# Shaping a nanobody against a bacterial DUF4160 protein

An aspartate juts from a helix of the target, a bacterial DUF4160 domain-containing protein, into a site that also spans a strand near the N terminus. The binder is a 119-residue nanobody. All structures and binding effects here are computed, not measured.

Target sequence: MPTVLYISGWRLFFYSNEGSEPIHIHAQKADMECKFWILSEEVDIKEAFSFNLSTSGRKEIRKIIFKNFDLIVDSWNAYFNK

Starting nanobody: QVQLVESGGGLVQAGGSLRLSCAASGSISRNNLMGWYRQAPGKQRELVAAILTSGSTAYADSVKGRFTISRDNAKNTVYLQMNSLKPGDTAVYYCNLVLFEHGESYEYWGQGTQVTVSS

In silico complex, binder last:
């Protein structure tokens, strides 16, 4: 599970076995977990699932993903050699 | 085997500048992510800046406009130019390296270097 970034208590990461899925990012902070599909052409994200994700937590992680959008996309492509 | 060698920390007056360096040696993949995190006593380790071999960067909001991350891919070395330093920048700064290989990743941390900004 390569970590892309640790930021504001969030761990943003990929699972090594998910390279055939559409581009996405997993995030975890305390007991909150979530996965977002990355819509690289639209520069947008779509929640795939979440567990125990608070309203404030969702706002925070979405902001983090948008602020680091290009690095996340580039890291996915580098990790999965795409 | 990967080794990270950090340098450039120290004591500086507020408003001053420092430049941190971190050289990675050993079996380094072509694609990798290097960066700097910092930790002050009693606080969580937080991102300062990160840079991918492609040149894509990330910065913490607190350092945007004052710090610049760069890298020399040929030397697998990352630099952090820290300008307009404030006492709140005082922390141990850690170099971070993430190696990307097909279906695997490896993560390494430096020993940390102290940056102290006096008022």
């Amino acid at each position: 599970m390569p970590t892309v970034l640790y930021i504001s208590g969030w761990r943003l990461f990929f699972y090594s076995n998910e390279g055939s899925e559409p581009i996405h990012i997993h995030a975890q902070k305390a007991d909150m977990e979530c996965k977002f599909w990355i819509l690289s052409e639209e520069v947008d994200i779509k929640e795939a699932f979440s567990f125990n994700l608070s309203t404030s937590g969702r706002k925070e992680i979405r902001k983090i993903i948008f602020k680091n959008f290009d690095l996340i996309v580039d890291s996915w492509n580098a990790y999965f050699n795409k | 085997q990967v080794q990270l060698v950090e340098s450039g920390g120290g004591l500086v007056q507020a408003g001053g500048s420092l430049r941190l360096s971190c050289a990675a040696s050993g079996s380094i993949s072509r694609n990798n992510l290097m960066g700097w995190y910092r930790q002050a006593p009693g606080k969580q380790r937080e991102l300062v800046a990160a840079i991918l071999t492609s040149g894509s960067t990330a910065y913490a909001d607190s350092v945007k406009g004052r710090f610049t991350i760069s890298r020399d891919n040929a030397k697998n070395t990352v630099y952090l130019q820290m300008n307009s330093l404030k006492p709140g920048d005082t922390a141990v700064y850690y170099c971070n390296l993430v190696l990307f290989e097909h279906g695997e990743s490896y993560e390494y941390w430096g020993q940390g270097t102290q940056v102290t900004v006096s008022s």

Numbering is sequential along each chain, not by an antibody scheme. The nanobody's CDR2 faces that aspartate, target D74, its CDR3 reaches target P2 and Y79, and its framework lies against target L5, Y6 and I7. Every substitution is in the nanobody, and each mutant is built on and compared with the baseline, the best design so far.

## CDR3 beside the helix end and N terminus

The first mutant combines E101D, G103I and S105L. E101 grazes target Y79, the G103 backbone hydrogen-bonds to it, and S105 rests on target P2. Against the baseline, predicted binding is weaker. No reliable complex emerges; the bulkier residues may crowd the loop, but the three effects cannot be separated.

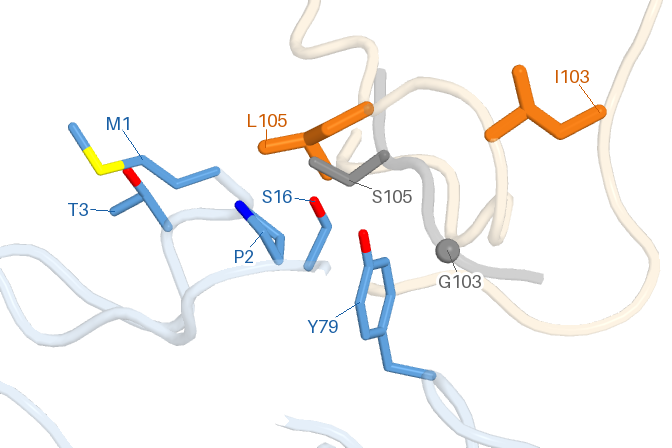
S105L and G103I near target P2, S16 and Y79, with old side chains gray, new ones orange and target residues blue. In every panel, a dashed line is a polar contact in that particular model; the text follows the consensus of the predictions, so the two can differ.

G103R alone changes the glycine whose backbone bonds to Y79. It renders the binder about equally potent in the prediction. The arginine finds no lasting partner and E104 loses its backbone bond to Y79, while F100 gains contact with P2, perhaps in compensation.

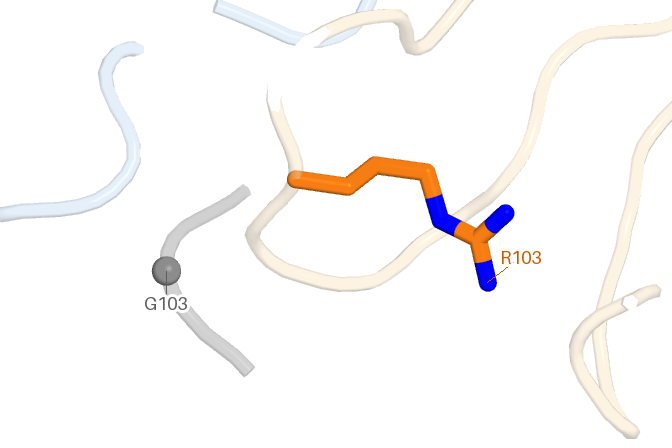
G103R, with the old binder laid onto the new pose and no target residue close enough to draw.

E104S shortens a residue that also bonds to Y79 through its backbone. With it in place, the binder is predicted to roughly match the baseline. The serine only brushes Y79, and framework L47 gains a backbone bond with target Y6. The glutamate side chain seems dispensable.

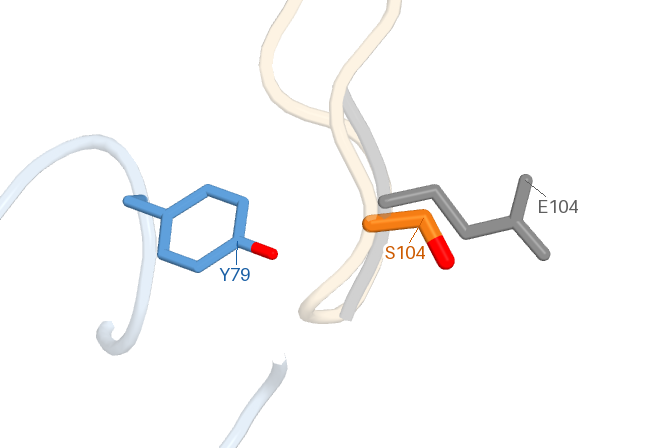
E104S beside target Y79.

V98N and E107N alter residues that lightly touch target T3 and, for E107, Y6. Engineered into the baseline, the pair loosens predicted binding. The mutant has no dependable pose, and such faint original contacts do not explain why.

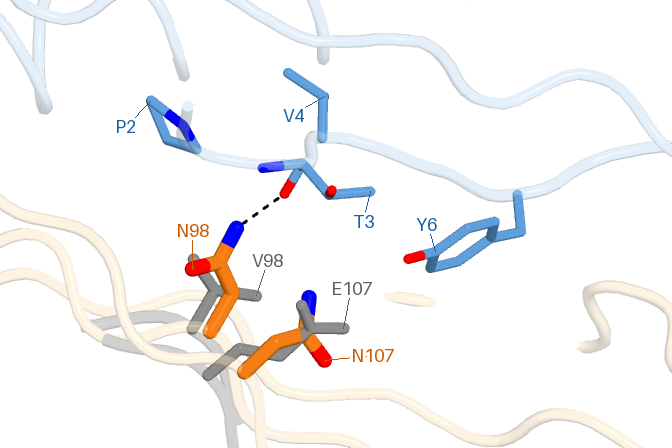
E107N and V98N near target P2, T3, V4 and Y6.

F100T removes a ring that lies against target A78 and Y79. Compared with the baseline, computed binding is weaker. No convincing complex forms, probably because threonine is too small to cover the surface that an aromatic ring does.

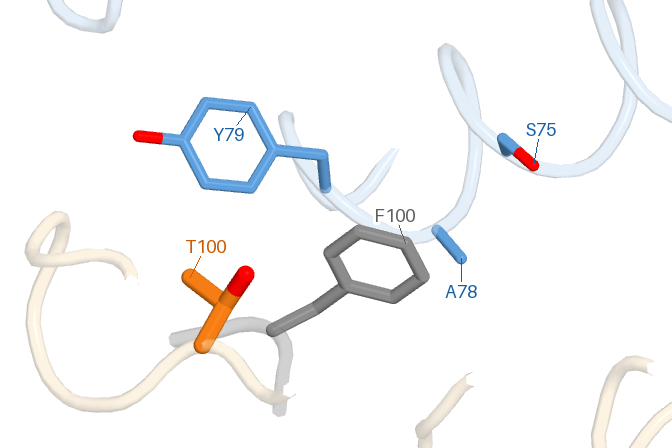
F100T near target S75, A78 and Y79.

## CDR2 and CDR3 along the helix

S56L and A58V enlarge two CDR2 residues. S56 hydrogen-bonds to and sits against target D74, while A58 skims L5, N68 and L71. The pair renders the binder less potent in the model. Its placement becomes uncertain. Leucine cannot supply the hydroxyl's bond, though crowding by the valine could also matter.

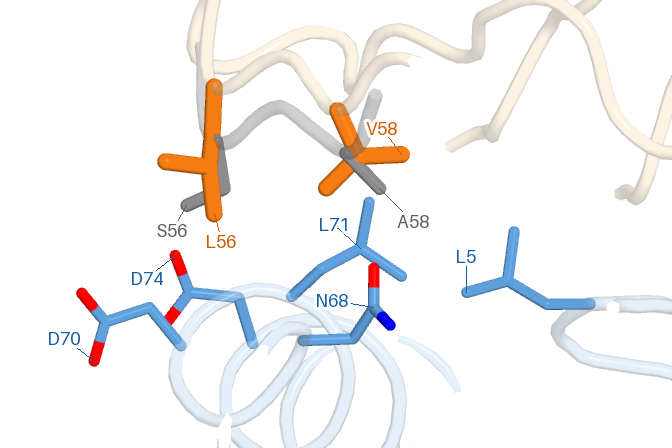
S56L and A58V near target L5, N68, D70, L71 and D74.

Next come S54K, V98I and F100Y. S54 grazes target D74, V98 grazes T3, and F100 covers A78 and Y79. With all three in place, the binder is predicted to outbind the baseline by a wide margin, and this mutant becomes the new baseline.

K54 lies against D74 and forms a salt bridge with it, and I98 settles onto T3. Y100 contacts P2, S75 and Y79 and hydrogen-bonds to the T3 backbone, bridging the helix and the N terminus. An opposite charge, extra hydrophobic bulk and a well-placed hydroxyl could each contribute, but none is tested alone.

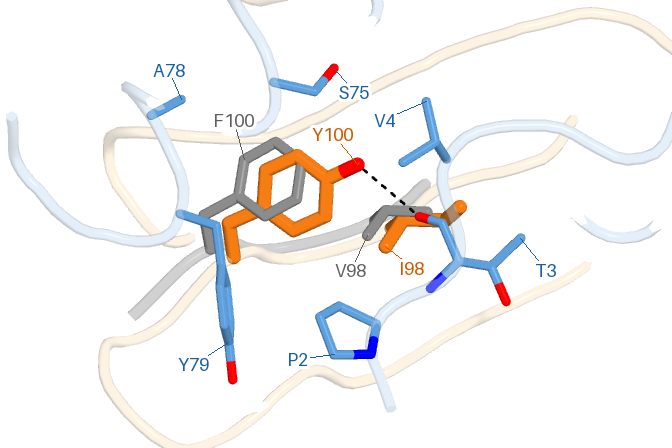
F100Y and V98I among target P2, T3, V4, S75, A78 and Y79.

G103R, E104S and E107D are then combined. In this baseline, G103 brushes target S16 and Y79, the E104 backbone bonds to Y79, and E107 both hydrogen-bonds to and leans on Y6. Engineered together, they greatly loosen predicted binding. D107 keeps the bond but loses the packing, and Y100 leaves S75. Since the other two substitutions were individually neutral in the starting design, suspicion falls on the shortened acid.

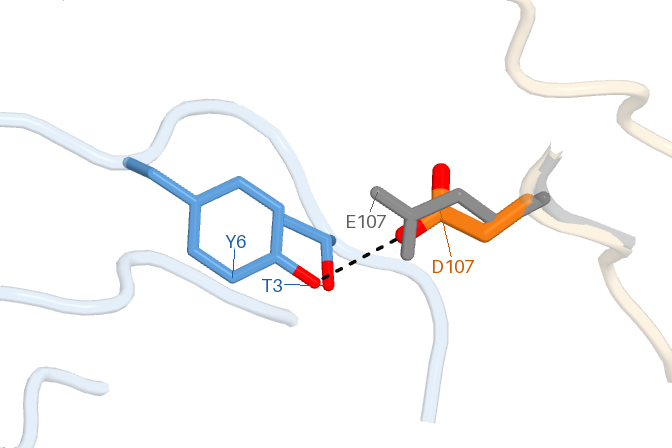
E107D near target T3 and Y6.

K54S and H102G replace the lysine paired with target D74 and a CDR3 histidine that just reaches Y79. Relative to the baseline, modelled binding is far weaker. S54 hardly touches D74, G102 holds no contact, and Y100 again leaves S75. The missing salt bridge is a likely cause, although glycine may also slacken the loop.

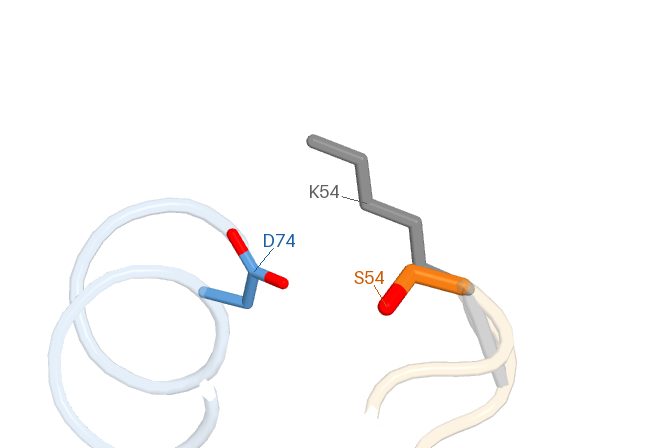
K54S beside target D74.

L33D, K54F and S105N change CDR1's contact with target V4, the salt bridge to D74 and the contact with P2. They render the binder far less potent by prediction. No trustworthy pose is found. Putting a charge against valine and removing the aspartate's positive partner are both plausible penalties.

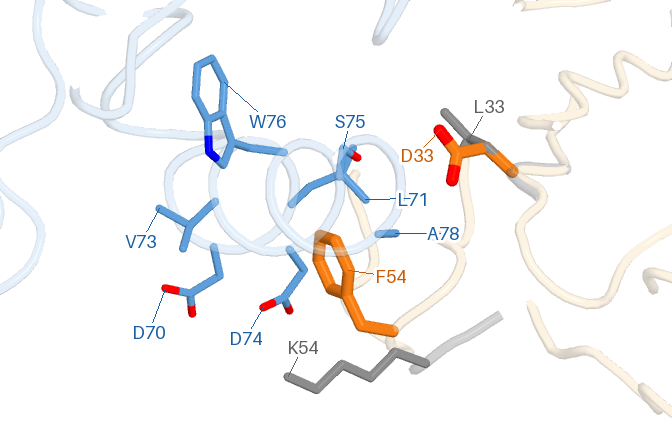
K54F and L33D near target D70, L71, D74, S75 and A78, with the mutant laid onto the earlier design's pose.

The next mutant carries N31G, L52A and E101R. CDR1's N31 rests on target A78 and bonds to its backbone, L52 covers D74 and A78, and E101 grazes Y79. With these in place, the binder is expected to underperform the baseline badly.

G31 and A52 scarcely reach the helix, and R101 has no stable partner. The K54 salt bridge, S56's packing on D74 and E104's bond to Y79 vanish, despite new contacts with D70, L71 and Y79. Trimming two helix-facing side chains may let the binder shift.

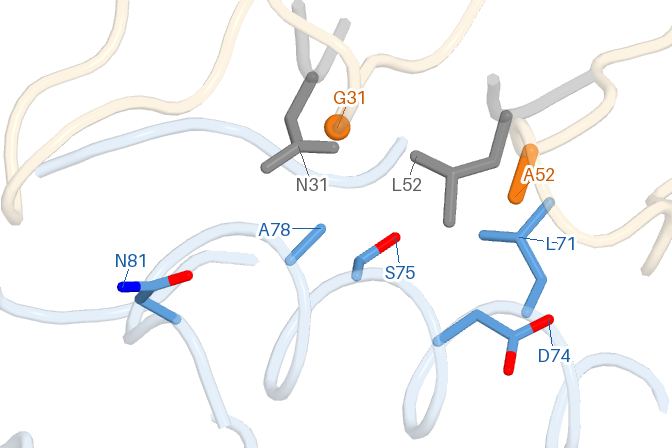
L52A and N31G near target L71, D74, S75, A78 and N81.

L52R alone swaps the leucine over D74 and A78 for a long, positive side chain. Engineered into the baseline, it sharply loosens predicted binding. The complex is no longer modelled with confidence. A nearby acid does not guarantee a home for arginine: this spot seems to need snug hydrophobic packing.

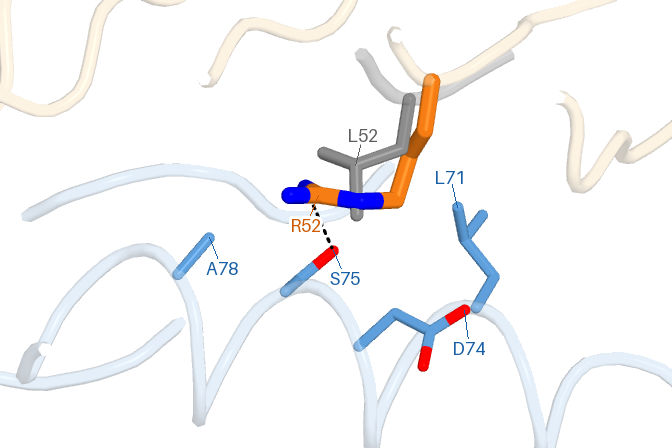
L52R near target L71, D74, S75 and A78.

S56T adds a methyl group to a serine that contacts target L71 and D74 and hydrogen-bonds to the latter. Against the baseline, predicted binding is stronger, and T56 is carried forward. It keeps the bond and also reaches D70. L52 gains L71 and S75, while A58 trades L5 for L71. Threonine probably fills space while retaining the hydroxyl that leucine lacked.

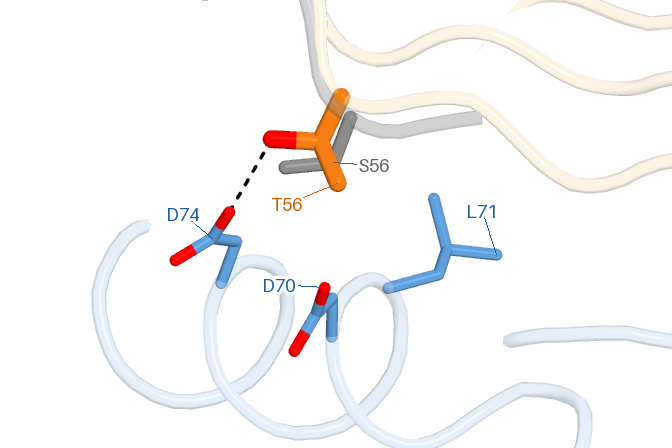
S56T beside target D70, L71 and D74.

## The strand and its neighbors

E107D, now alone, shortens the glutamate that bonds to and leans on target Y6. It renders the binder much less potent in the computation. D107 barely reaches Y6, and Y100 loses both its T3 backbone bond and its S75 contact. The charge is unchanged, so reach appears to matter, perhaps by holding CDR3 in position.

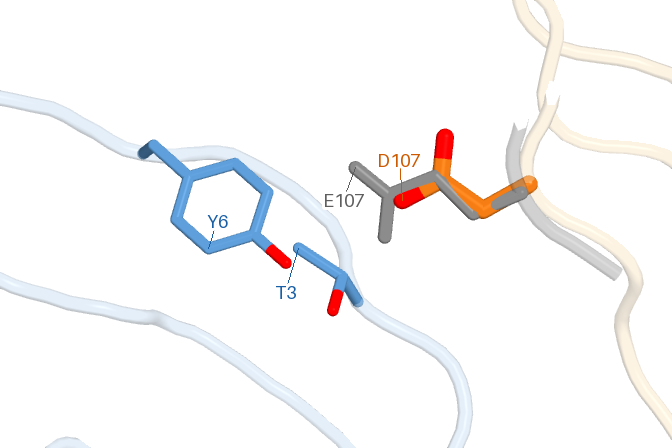
E107D near target T3 and Y6.

L33I and E104S alter the leucine on target V4 and the glutamate whose backbone bonds to Y79. With both in place, the binder is predicted to outbind the baseline, and both are kept. Each new residue preserves the old contact. E101 gains a backbone bond to Y79, and L52 trades L71 for A78. A subtle repacking may be responsible, but the credit cannot be divided.

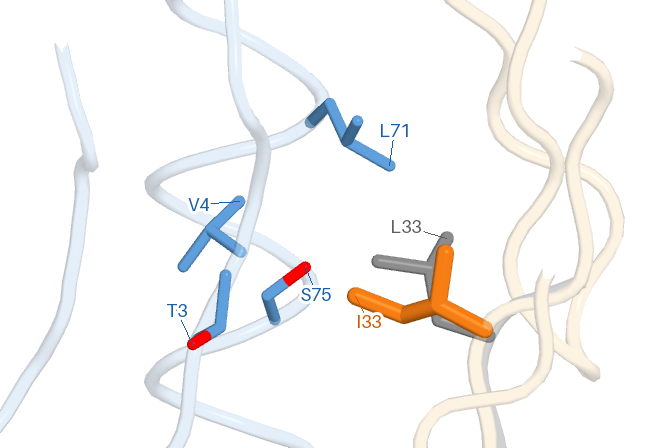
L33I near target T3, V4, L71 and S75.

T57Q, S104E and E107K change a CDR2 residue grazing target L71, the serine whose backbone bonds to Y79, and the glutamate on Y6. Engineered into the baseline, they loosen predicted binding severely. No credible pose remains. Charge reversal at 107 is a reasonable suspect, since earlier baselines accommodate E104, but T57Q is not tested separately.

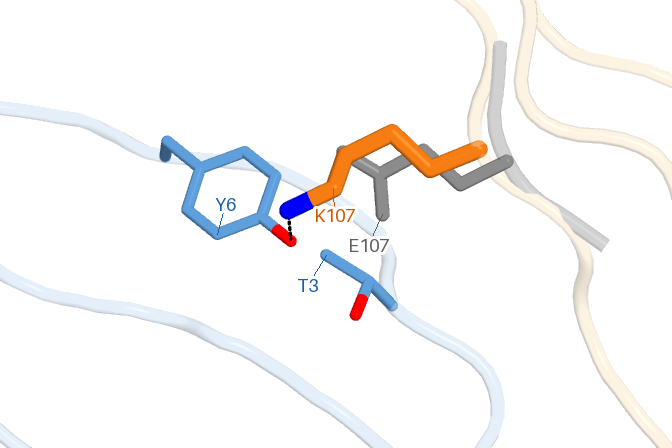
E107K near target T3 and Y6.

## What this target wants from a binder

The best design carries L33I, S54K, S56T, V98I, F100Y and E104S. Its interface is modelled with confidence, and its predicted binding is far stronger than that of the starting nanobody.

Final nanobody: QVQLVESGGGLVQAGGSLRLSCAASGSISRNNIMGWYRQAPGKQRELVAAILTKGTTAYADSVKGRFTISRDNAKNTVYLQMNSLKPGDTAVYYCNLILYEHGSSYEYWGQGTQVTVSS

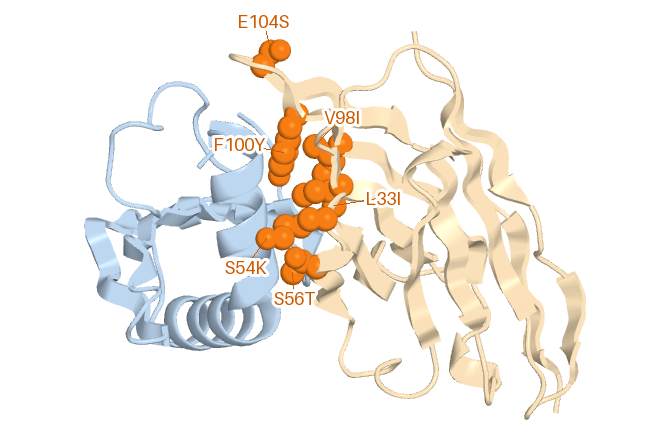
The final complex, with the target pale blue, the binder pale orange and the side chains that differ from the start as orange spheres.

Along the helix, the predictions favor surrounding target D74 with a lysine at binder position 54, a small hydroxyl-bearing residue at 56, preferably threonine, and leucine at 52. Binder N31 holds target A78. At 100 they favor an aromatic ring, with tyrosine linking target Y79 to the T3 backbone. Neighboring CDR3 residues grip Y79 through their backbones, which may explain the latitude in side chains at 103 and 104.

Near the strand, the favored design places branched hydrophobic residues at 33 and 98 against target V4 and T3, and a full-length glutamate at 107 against Y6. The unchanged framework completes the interface, with Y37 and W109 on target Y6, L47 on L5, and D61 paired with K67.

The predictions argue against arginine at 52, a small residue at 100 and aspartate at 107. On the less direct evidence of combined substitutions, they also discourage losing the positive charge at 54 or the hydroxyl at 56, shrinking 31 and 52, placing an acid at 33, and removing or reversing the charge at 107.